Fitting an antibody to a PadR family regulator

Arginine, lysine, glutamate and aspartate share this site with tryptophan, valine and proline, so a binder has to accommodate both signs of charge while covering nonpolar surface. The site spans helices, strands and loops of a DNA-binding PadR family transcriptional regulator from Sphingopyxis sp. JAI128.

The target sequence: MTGELRRGSLVIAVLCGLQEERSGGALKVRLADSGVSITEGALYPMLRRLEVQGLLQSQWRMHDSRKKRFYLLTPDGQRARDFLLSNWRTFDTAFEGLRS

The starting antibody Fv: VH: DVQLQESGPSLVKPSQTLSLTCSVTGDDVELDDWSWIRKFPGNRLEYMGYVLDEDFLYYNPSLKSRISITRDTSKNQYYLDLNSVTTEDTATYYCANRHLQYWGQGTLVTVSA VL: DIVLTQSPATLSVTPGNSVSLSCRASQSVGSNLHWYQQKSHESPRLLIKYATELESGIPSRFRGRGRGTRFRLSINSVETEDFGMYFCQQKLGEGSTFGGGTKLEIK

Predicted starting complex, target first:
Amino acid sequence: MTGELRRGSLVIAVLCGLQEERSGGALKVRLADSGVSITEGALYPMLRRLEVQGLLQSQWRMHDSRKKRFYLLTPDGQRARDFLLSNWRTFDTAFEGLRS
Amino acid sequence: DVQLQESGPSLVKPSQTLSLTCSVTGDDVELDDWSWIRKFPGNRLEYMGYVLDEDFLYYNPSLKSRISITRDTSKNQYYLDLNSVTTEDTATYYCANRHLQYWGQGTLVTVSA
Amino acid sequence: DIVLTQSPATLSVTPGNSVSLSCRASQSVGSNLHWYQQKSHESPRLLIKYATELESGIPSRFRGRGRGTRFRLSINSVETEDFGMYFCQQKLGEGSTFGGGTKLEIK
């Protein structure tokens, strides 16, 4: 189970990991530090898909004498993140209520 | 600062291929997405497409069988080829980055017999 | 395709007065709606990105509002340099479309 996440949970993790603008490499590190393991081969296509869907935007910036592509949430991406987190909290509360 | 400059013929005959060059300074063509846009007489704008690389490109479906957007990173240029033109392709053609923050000055291309 | 309908086609205004331009999308674009200005003999210039975010270097008299299918661009106290064409653009998915434009002209 460690190192793997369902695709839906991974989208939420990516959206949360972009609270601040990050390069793809920095995002991968941020996710790993939080216990979310993802390969570059899975991450970059997901970032592109989310950008196409209007949830992310990206730009090239100079960083350490090299251009890197940085990602951040669009306003729609921020709303999607908040909506998905709210849904997860609602389910968690409902499940705990059912167990009591 | 990023600057874009269109170049190419101002007059093209019907059925020929319209070929334009965008020269980019202040940025590397390899590291961004680059677009072509055109403005018709009457002020209607049309997004034609973009290129990043072989796997990430887009062509407007209205042009898809006629359009090609390519790049040459050694010259820091990217190109538009539009095949089989008609007088309806008469427009001012702009190159721009994908997010349309930086635009060239535009070049008027007239398609006429 | 997502169709953007701008209205009015022409808007005449005396400098110093305020105006509002409309852009309506045929389907929801969320906040992925951007505004451009094009003066005579110039290239388009980005004014507002993501419906409400003012682009760097653009005067604060420009303001964008809306989400979904209905959007407006306001110009408070129009100045003489503001006359020209205004276009909305959506960039949802791989492609993009522009509205037909609104001409802002001196009354």
């Amino acid at each position: 189970m460690t190192g793997e996440l369902r695709r839906g949970s991974l989208v939420i993790a990516v959206l949360c990991g972009l609270q601040e603008e990050r390069s793809g490499g920095a995002l991968k590190v941020r996710l790993a530090d939080s216990g979310v393991s993802i390969t570059e081969g899975a991450l970059y296509p997901m970032l592109r898909r989310l950008e196409v869907q209007g949830l992310l935007q990206s730009q090239w910036r100079m960083h350490d004498s090299r251009k890197k592509r940085f990602y951040l949430l669009t306003p729609d991406g921020q709303r999607a993140r908040d909506f998905l987190l709210s849904n997860w909290r609602t389910f968690d509360t409902a499940f705990e209520g059912l167990r009591s | 600062d990023v600057q874009l400059q269109e170049s190419g013929p101002s007059l093209v005959k019907p059925s020929q291929t319209l070929s334009l060059t965008c020269s980019v300074t202040g940025d590397d063509v390899e590291l961004d997405d680059w677009s072509w846009i055109r403005k018709f007489p009457g002020n209607r704008l049309e997004y034609m497409g973009y290129v990043l690389d072989e796997d990430f490109l887009y062509y407007n479906p209205s042009l898809k069988s006629r359009i090609s957007i390519t790049r040459d990173t050694s010259k820091n240029q990217y190109y538009l080829d539009l095949n089989s033109v008609t007088t309806e392709d008469t427009a001012t053609y702009y190159c721009a980055n994908r997010h349309l923050q930086y635009w060239g000055q535009g070049t008027l291309v007239t398609v006429s017999a | 395709d997502i169709v953007l309908t701008q209205s009015p086609a022409t808007l005449s205004v005396t400098p110093g007065n305020s105006v509002s331009l409309s852009c309506r999308a045929s389907q929801s674009v969320g906040s992925n709606l951007h505004w451009y200005q094009q003066k005579s003999h110039e290239s388009p210039r980005l004014l507002i990105k993501y419906a409400t975010e003012l682009e760097s270097g653009i005067p604060s008299r420009f303001r964008g509002r809306g989400r979904g299918t209905r959007f407006r661009l306001s110009i408070n106290s129009v100045e003489t340099e503001d006359f020209g064409m205004y276009f909305c653009q959506q960039k949802l998915g791989e492609g993009s479309t522009f509205g037909g434009g609104t001409k802002l002209e001196i009354k």

Binder residues carry H: for the heavy chain or L: for the light chain, and target residues have no prefix. Numbering runs sequentially along each chain, without a standard antibody scheme. Every structure and outcome here is computed rather than measured. Each mutant is built on the current lead, the best design so far, and compared with it.

1. What does tyrosine in place of H:Leu52 do? In the starting design, this CDR-H2 leucine only grazes Arg69. Computed binding goes up, and the mutant becomes the current lead. The tyrosine rests against Trp60, which suggests that the larger aromatic side chain reaches surface that leucine leaves uncovered.

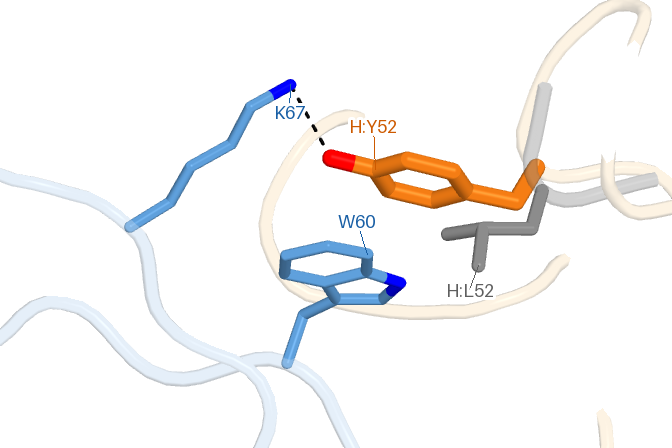
Tyrosine (orange) in place of H:Leu52 (gray), with the target's Trp60 and Lys67 (blue) and the old binder laid onto the new pose. In every panel, a dashed line is a polar contact in that particular model; the text counts only contacts that most of the models share.

2. What about threonine in place of H:Asp33, together with isoleucine in place of H:Tyr52? The aspartate, in CDR-H1, forms a salt bridge with Arg69, while the tyrosine lies against Trp60. Computed binding goes down sharply, and the current lead stays. No reliable bound arrangement emerges. Losing the charge, the ring or both could be responsible.

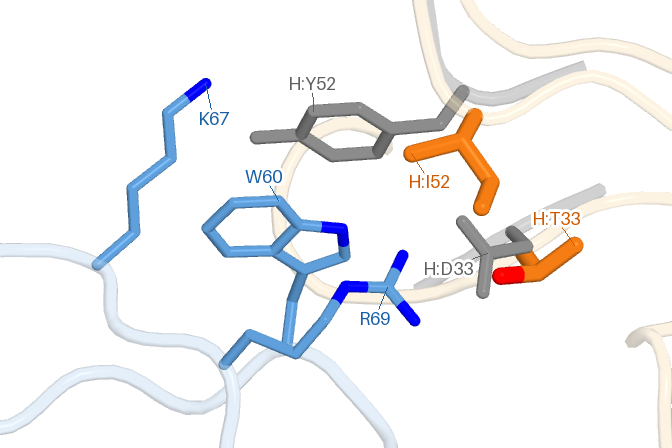
Threonine in place of H:Asp33 and isoleucine in place of H:Tyr52, laid onto the earlier pose with Trp60, Lys67 and Arg69.

3. How do tryptophan in place of H:Asp33 and methionine in place of H:Tyr52 fare? The same contacts with Arg69 and Trp60 are involved. Again computed binding goes far down, and the pair is dropped. The binder cannot be placed with confidence. Bulky nonpolar groups probably cannot stand in for a charge pair, though neither replacement is tested alone.

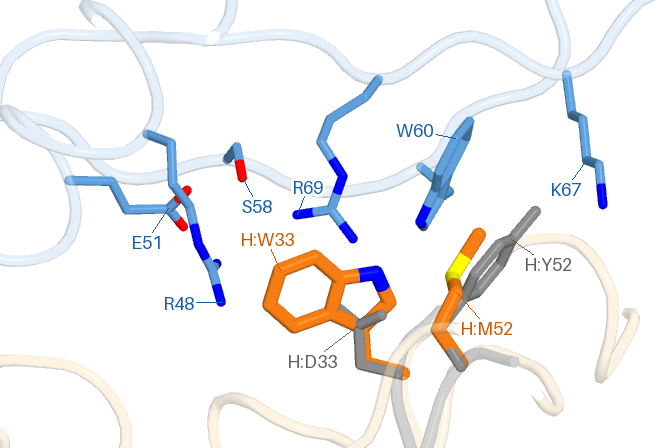
Tryptophan in place of H:Asp33 and methionine in place of H:Tyr52, laid onto the earlier pose with Arg48, Glu51, Ser58, Trp60, Lys67 and Arg69.

4. What happens with histidine in place of H:Leu31? In the current lead, this CDR-H1 leucine just brushes Trp60. Computed binding goes up, so the replacement is kept. Histidine settles against Lys67 and H:Phe56 against Arg69, while L:Ser31 loses a hydrogen bond to Asp76. A flat, polar ring may suit lysine's long stem and charged tip.

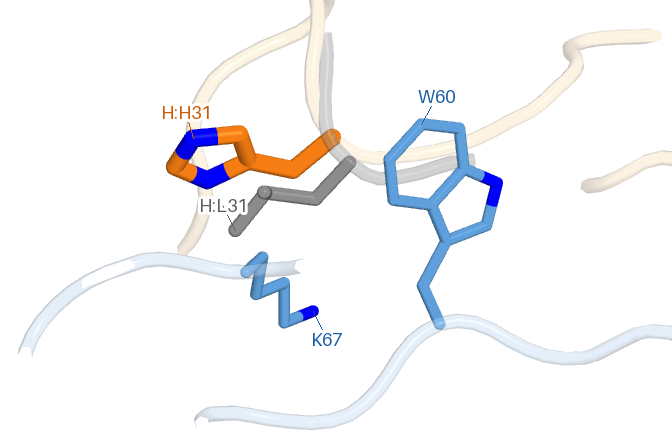
Histidine in place of H:Leu31, with Trp60 and Lys67 and the old binder laid onto the new pose.

5. What comes of glycine in place of H:Asp55 plus arginine in place of L:Lys91? The CDR-H2 aspartate has marginal contact with Arg48, as does the CDR-L3 lysine with Gln57. Computed binding goes up, and both carry forward. Neither new residue touches the target steadily, but other contacts shift. H:His31 gains packing with Trp60 and a hydrogen bond from its backbone to Lys67, and H:Tyr52 moves from Trp60 to Arg48. H:Phe56 leaves Arg69, and L:Glu94 loses its salt bridge with Arg48. The benefit seems indirect and cannot be assigned to either replacement.

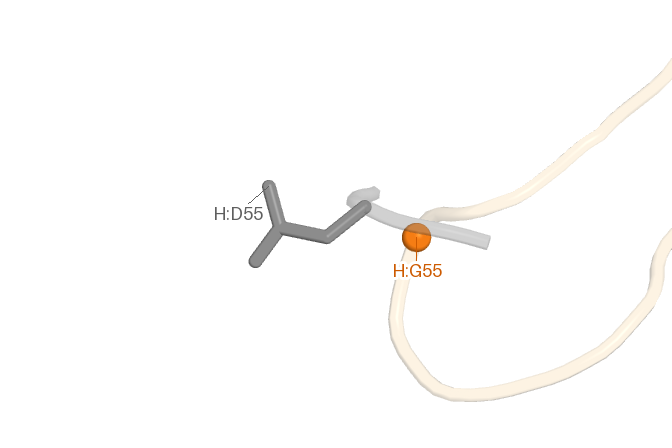
Glycine in place of H:Asp55, with no target residue near enough to draw.

6. How does tyrosine in place of H:Arg98 play out? This CDR-H3 arginine forms a salt bridge with Glu51 and hydrogen-bonds to Ser58, while sitting near the like charges of Arg48 and Arg69. Computed binding goes down steeply, so arginine stays. The mutant yields no trustworthy model of the complex. Arginine's polar contacts apparently outweigh any repulsion from its positive neighbours.

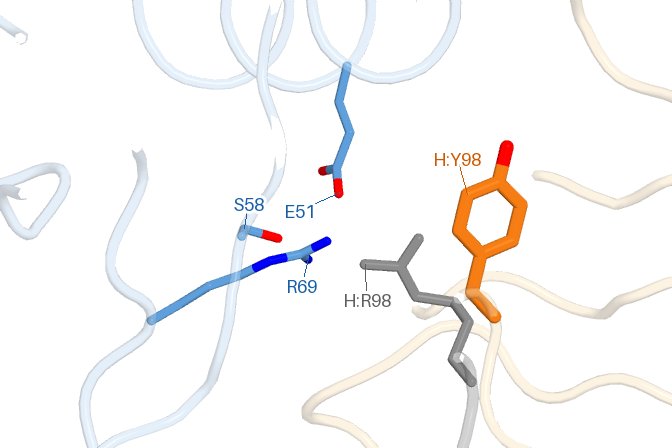
Tyrosine in place of H:Arg98, with Glu51, Ser58 and Arg69.

7. What does glutamate in place of H:Asp33 change? The aspartate now hydrogen-bonds to Trp60 as well as pairing with Arg69. Computed binding goes down a long way, and the current lead stands. Glutamate keeps the salt bridge but loses the hydrogen bond. Also gone are the H:His31 backbone bond to Lys67 and the packing of H:Asp32 against Trp60 and H:Tyr52 against Arg48, although L:Glu94 pairs with Arg48 again. Charge alone seems insufficient, and the extra methylene probably disturbs the surrounding fit.

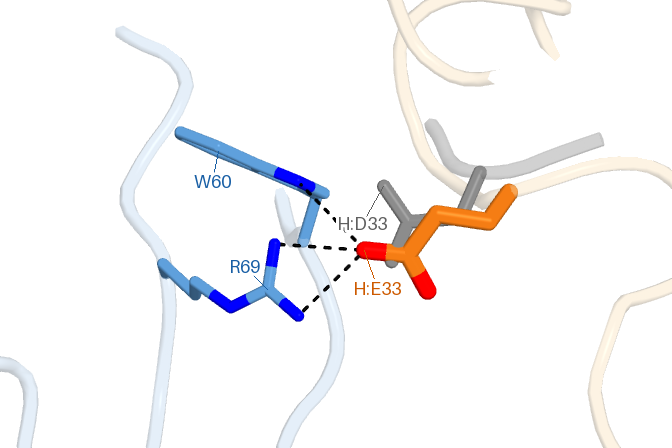
Glutamate in place of H:Asp33, with Trp60 and Arg69.

8. What follows from asparagine in place of both H:Asp32 and H:His99? The CDR-H1 aspartate lies against Trp60 and forms a salt bridge with Lys67, and the CDR-H3 histidine hydrogen-bonds to the Ser58 backbone. Computed binding goes up, making this the current lead. H:Asn99 keeps the backbone bond, while H:Asn32 only skims Trp60 and Lys67. These contacts do not explain the gain, and either replacement could be behind it.

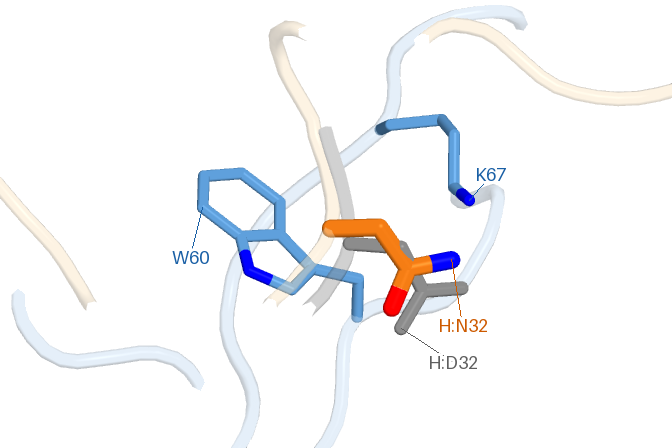
Asparagine in place of H:Asp32, with Trp60 and Lys67.

9. How about phenylalanine in place of H:His31? The histidine sits against Trp60 and Lys67, and its backbone hydrogen-bonds to Lys67. Computed binding is about level, so histidine stays. Phenylalanine makes the same contacts, and L:Asn32 picks up a hydrogen bond to Asp76. The flat ring, more than its polarity, seems to be what counts here.

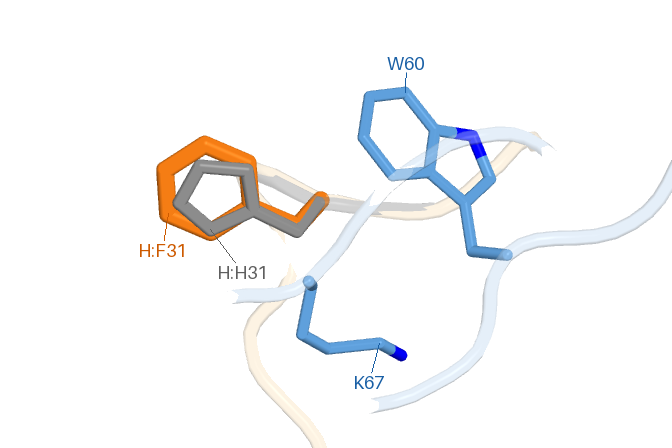
Phenylalanine in place of H:His31, with Trp60 and Lys67.

10. What happens when tyrosine in place of H:Arg98 is combined with arginine in place of L:Tyr50? H:Arg98 pairs with Glu51 and bonds to the side chain and backbone of Ser58, while the CDR-L2 tyrosine covers Gln57, Thr74 and Pro75. Computed binding goes down heavily, and neither is kept. Where the binder sits becomes uncertain. The heavy-chain replacement did similar damage alone in mutant 6, so this says little about the light-chain one.

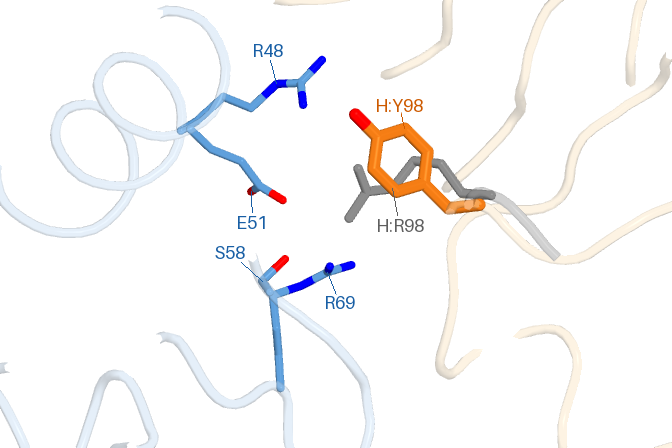
Tyrosine in place of H:Arg98, laid onto the earlier pose with Arg48, Glu51, Ser58 and Arg69.

11. What is the effect of isoleucine in place of H:Asp33? The aspartate still links Trp60 and Arg69. Computed binding goes far down, leaving the current lead unchanged. There is no dependable structure to inspect, but isoleucine's side chain can form neither a salt bridge nor a hydrogen bond. Taken with the glutamate result, this suggests that both charge and length matter.

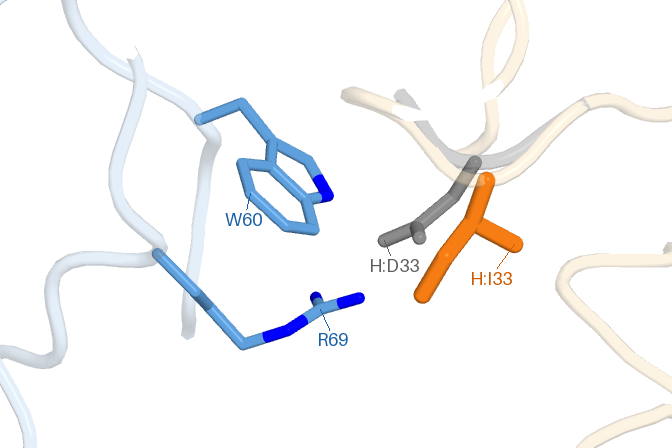
Isoleucine in place of H:Asp33, laid onto the earlier pose with Trp60 and Arg69.

12. How does leucine in place of H:Tyr52, a return to the starting residue, fare? By now the tyrosine lies against Arg48, Glu51 and Arg69 and hydrogen-bonds to Glu51 and Arg69. Computed binding goes down sharply, and tyrosine is retained. Leucine hardly reaches Arg48, and its neighbours rearrange. H:Asp33 and H:Glu54 gain contact with Arg48, the H:His31 backbone bond switches from Lys67 to Trp60, and hydrogen bonds from H:Asp33 to Trp60 and H:Tyr50 to Arg48 disappear. Tyrosine's ring and hydroxyl probably help organize this charged cluster.

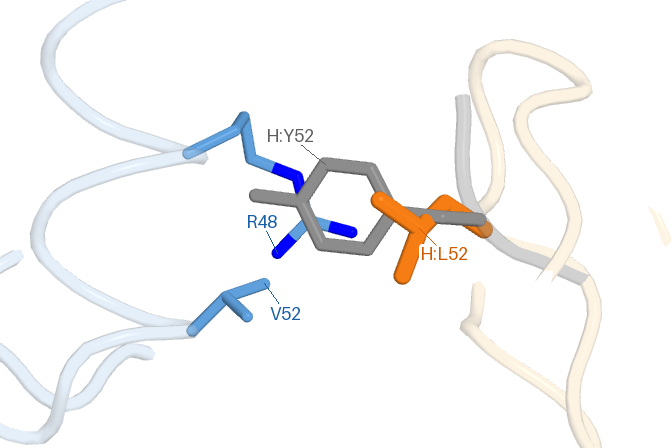
Leucine in place of H:Tyr52, with Arg48 and Val52 and the old binder laid onto the new pose.

13. What does tryptophan in place of H:Phe56 do? This CDR-H2 phenylalanine leans on Arg48. Computed binding is essentially unchanged, and phenylalanine remains. Tryptophan touches Pro45 as well as Arg48, but H:Tyr52 loses its hydrogen bond to Arg69. The gain and the loss may cancel.

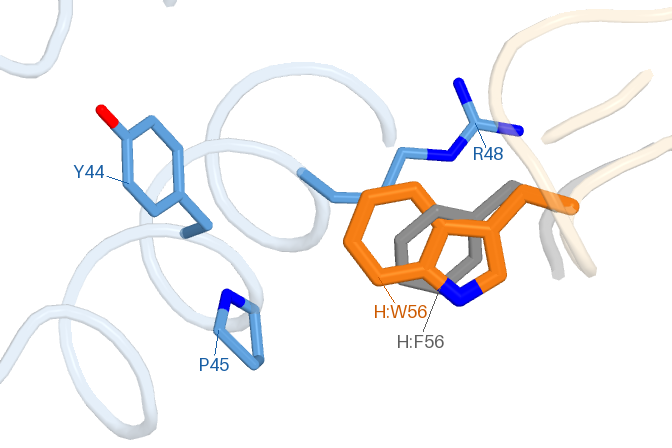
Tryptophan in place of H:Phe56, with Tyr44, Pro45 and Arg48.

14. What about tyrosine in place of L:Ser31 with tryptophan in place of L:Gly93? The CDR-L1 serine hydrogen-bonds to Arg79 and, through its backbone, to Asp76. The CDR-L3 glycine bonds backbone to backbone with Val52. Computed binding goes down by a wide margin, and both replacements are discarded. No convincing complex forms in the prediction. Large rings may crowd these close approaches, though either position could be at fault.

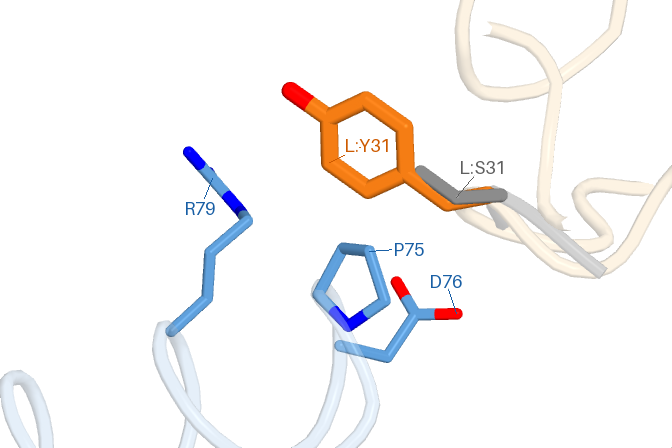
Tyrosine in place of L:Ser31, with Pro75, Asp76 and Arg79.

15. How do tryptophan in place of H:Asn32 and asparagine in place of L:Ser31 turn out? H:Asn32 lightly touches Trp60 and Lys67, and the serine bonds to Asp76 and Arg79. The current lead holds, as computed binding goes far down. The mutant's position on the target is unresolved. Tryptophan may be too bulky, or asparagine may spoil serine's bonding geometry, and the pair cannot distinguish these.

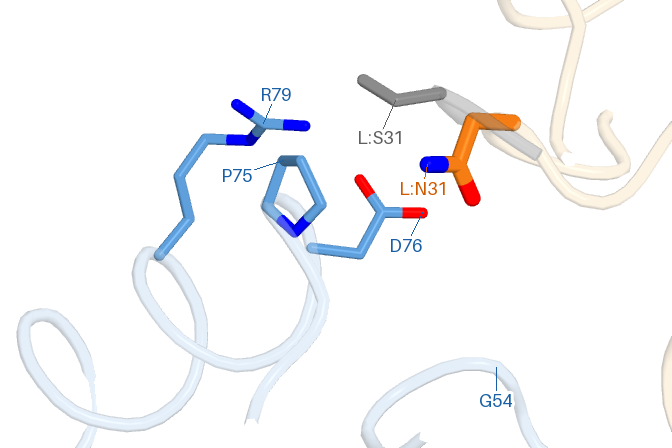
Asparagine in place of L:Ser31, with Gly54, Pro75, Asp76 and Arg79.

16. What comes of glutamate in place of L:Gly93? The glycine's contact is its main-chain hydrogen bond with Val52. Computed binding goes down, so glycine stays. That bond survives, but H:Asn99 loses its bond to the Ser58 backbone. Adding a charged side chain here may shift how the binder sits.

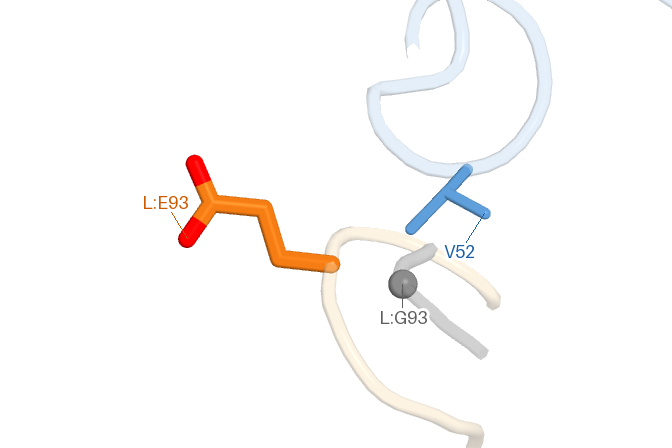
Glutamate in place of L:Gly93, with Val52.

The best design overall is mutant 8, with a confidently modelled interface and computed binding far above that of the start. Its new residues are H:His31, H:Asn32, H:Tyr52, H:Gly55, H:Asn99 and L:Arg91.

Its sequence: VH: DVQLQESGPSLVKPSQTLSLTCSVTGDDVEHNDWSWIRKFPGNRLEYMGYVYDEGFLYYNPSLKSRISITRDTSKNQYYLDLNSVTTEDTATYYCANRNLQYWGQGTLVTVSA VL: DIVLTQSPATLSVTPGNSVSLSCRASQSVGSNLHWYQQKSHESPRLLIKYATELESGIPSRFRGRGRGTRFRLSINSVETEDFGMYFCQQRLGEGSTFGGGTKLEIK

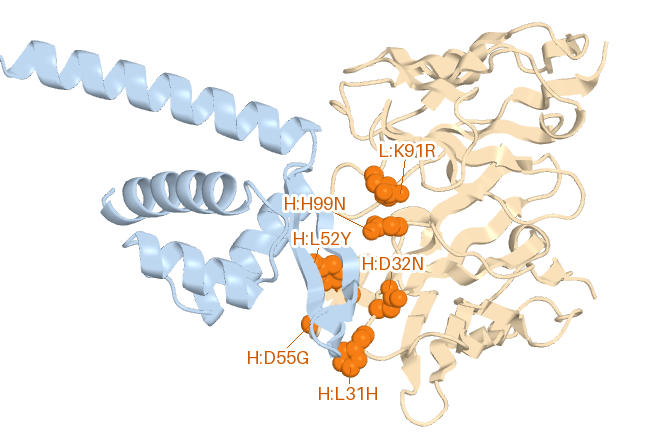
The whole final complex, with the target pale blue, the binder pale orange and side chains that differ from the start as orange spheres.

What does this target want from a binder? The predictions favor a precise match to the cluster of Arg48, Glu51 and Arg69. That means a short acid, H:Asp33, for Arg69 and Trp60, a positive hydrogen-bond donor, H:Arg98, for Glu51 and Ser58, and a hydroxyl-bearing ring, H:Tyr52, across the cluster. Nearby they allow some choice of ring: histidine or phenylalanine at H:31 against Trp60 and Lys67, and phenylalanine or tryptophan at H:56 against Arg48.

The favored design also keeps H:Asn99 bonded to the Ser58 backbone, L:Tyr50 over Gln57, Thr74 and Pro75, and small residues at L:31 and L:93, although L:Tyr50 and L:Ser31 are never changed alone. The predictions argue against lengthening H:Asp33 or making it nonpolar, trading H:Arg98 for tyrosine, returning H:Tyr52 to leucine, putting glutamate at L:93, or loading both small light-chain positions with large rings.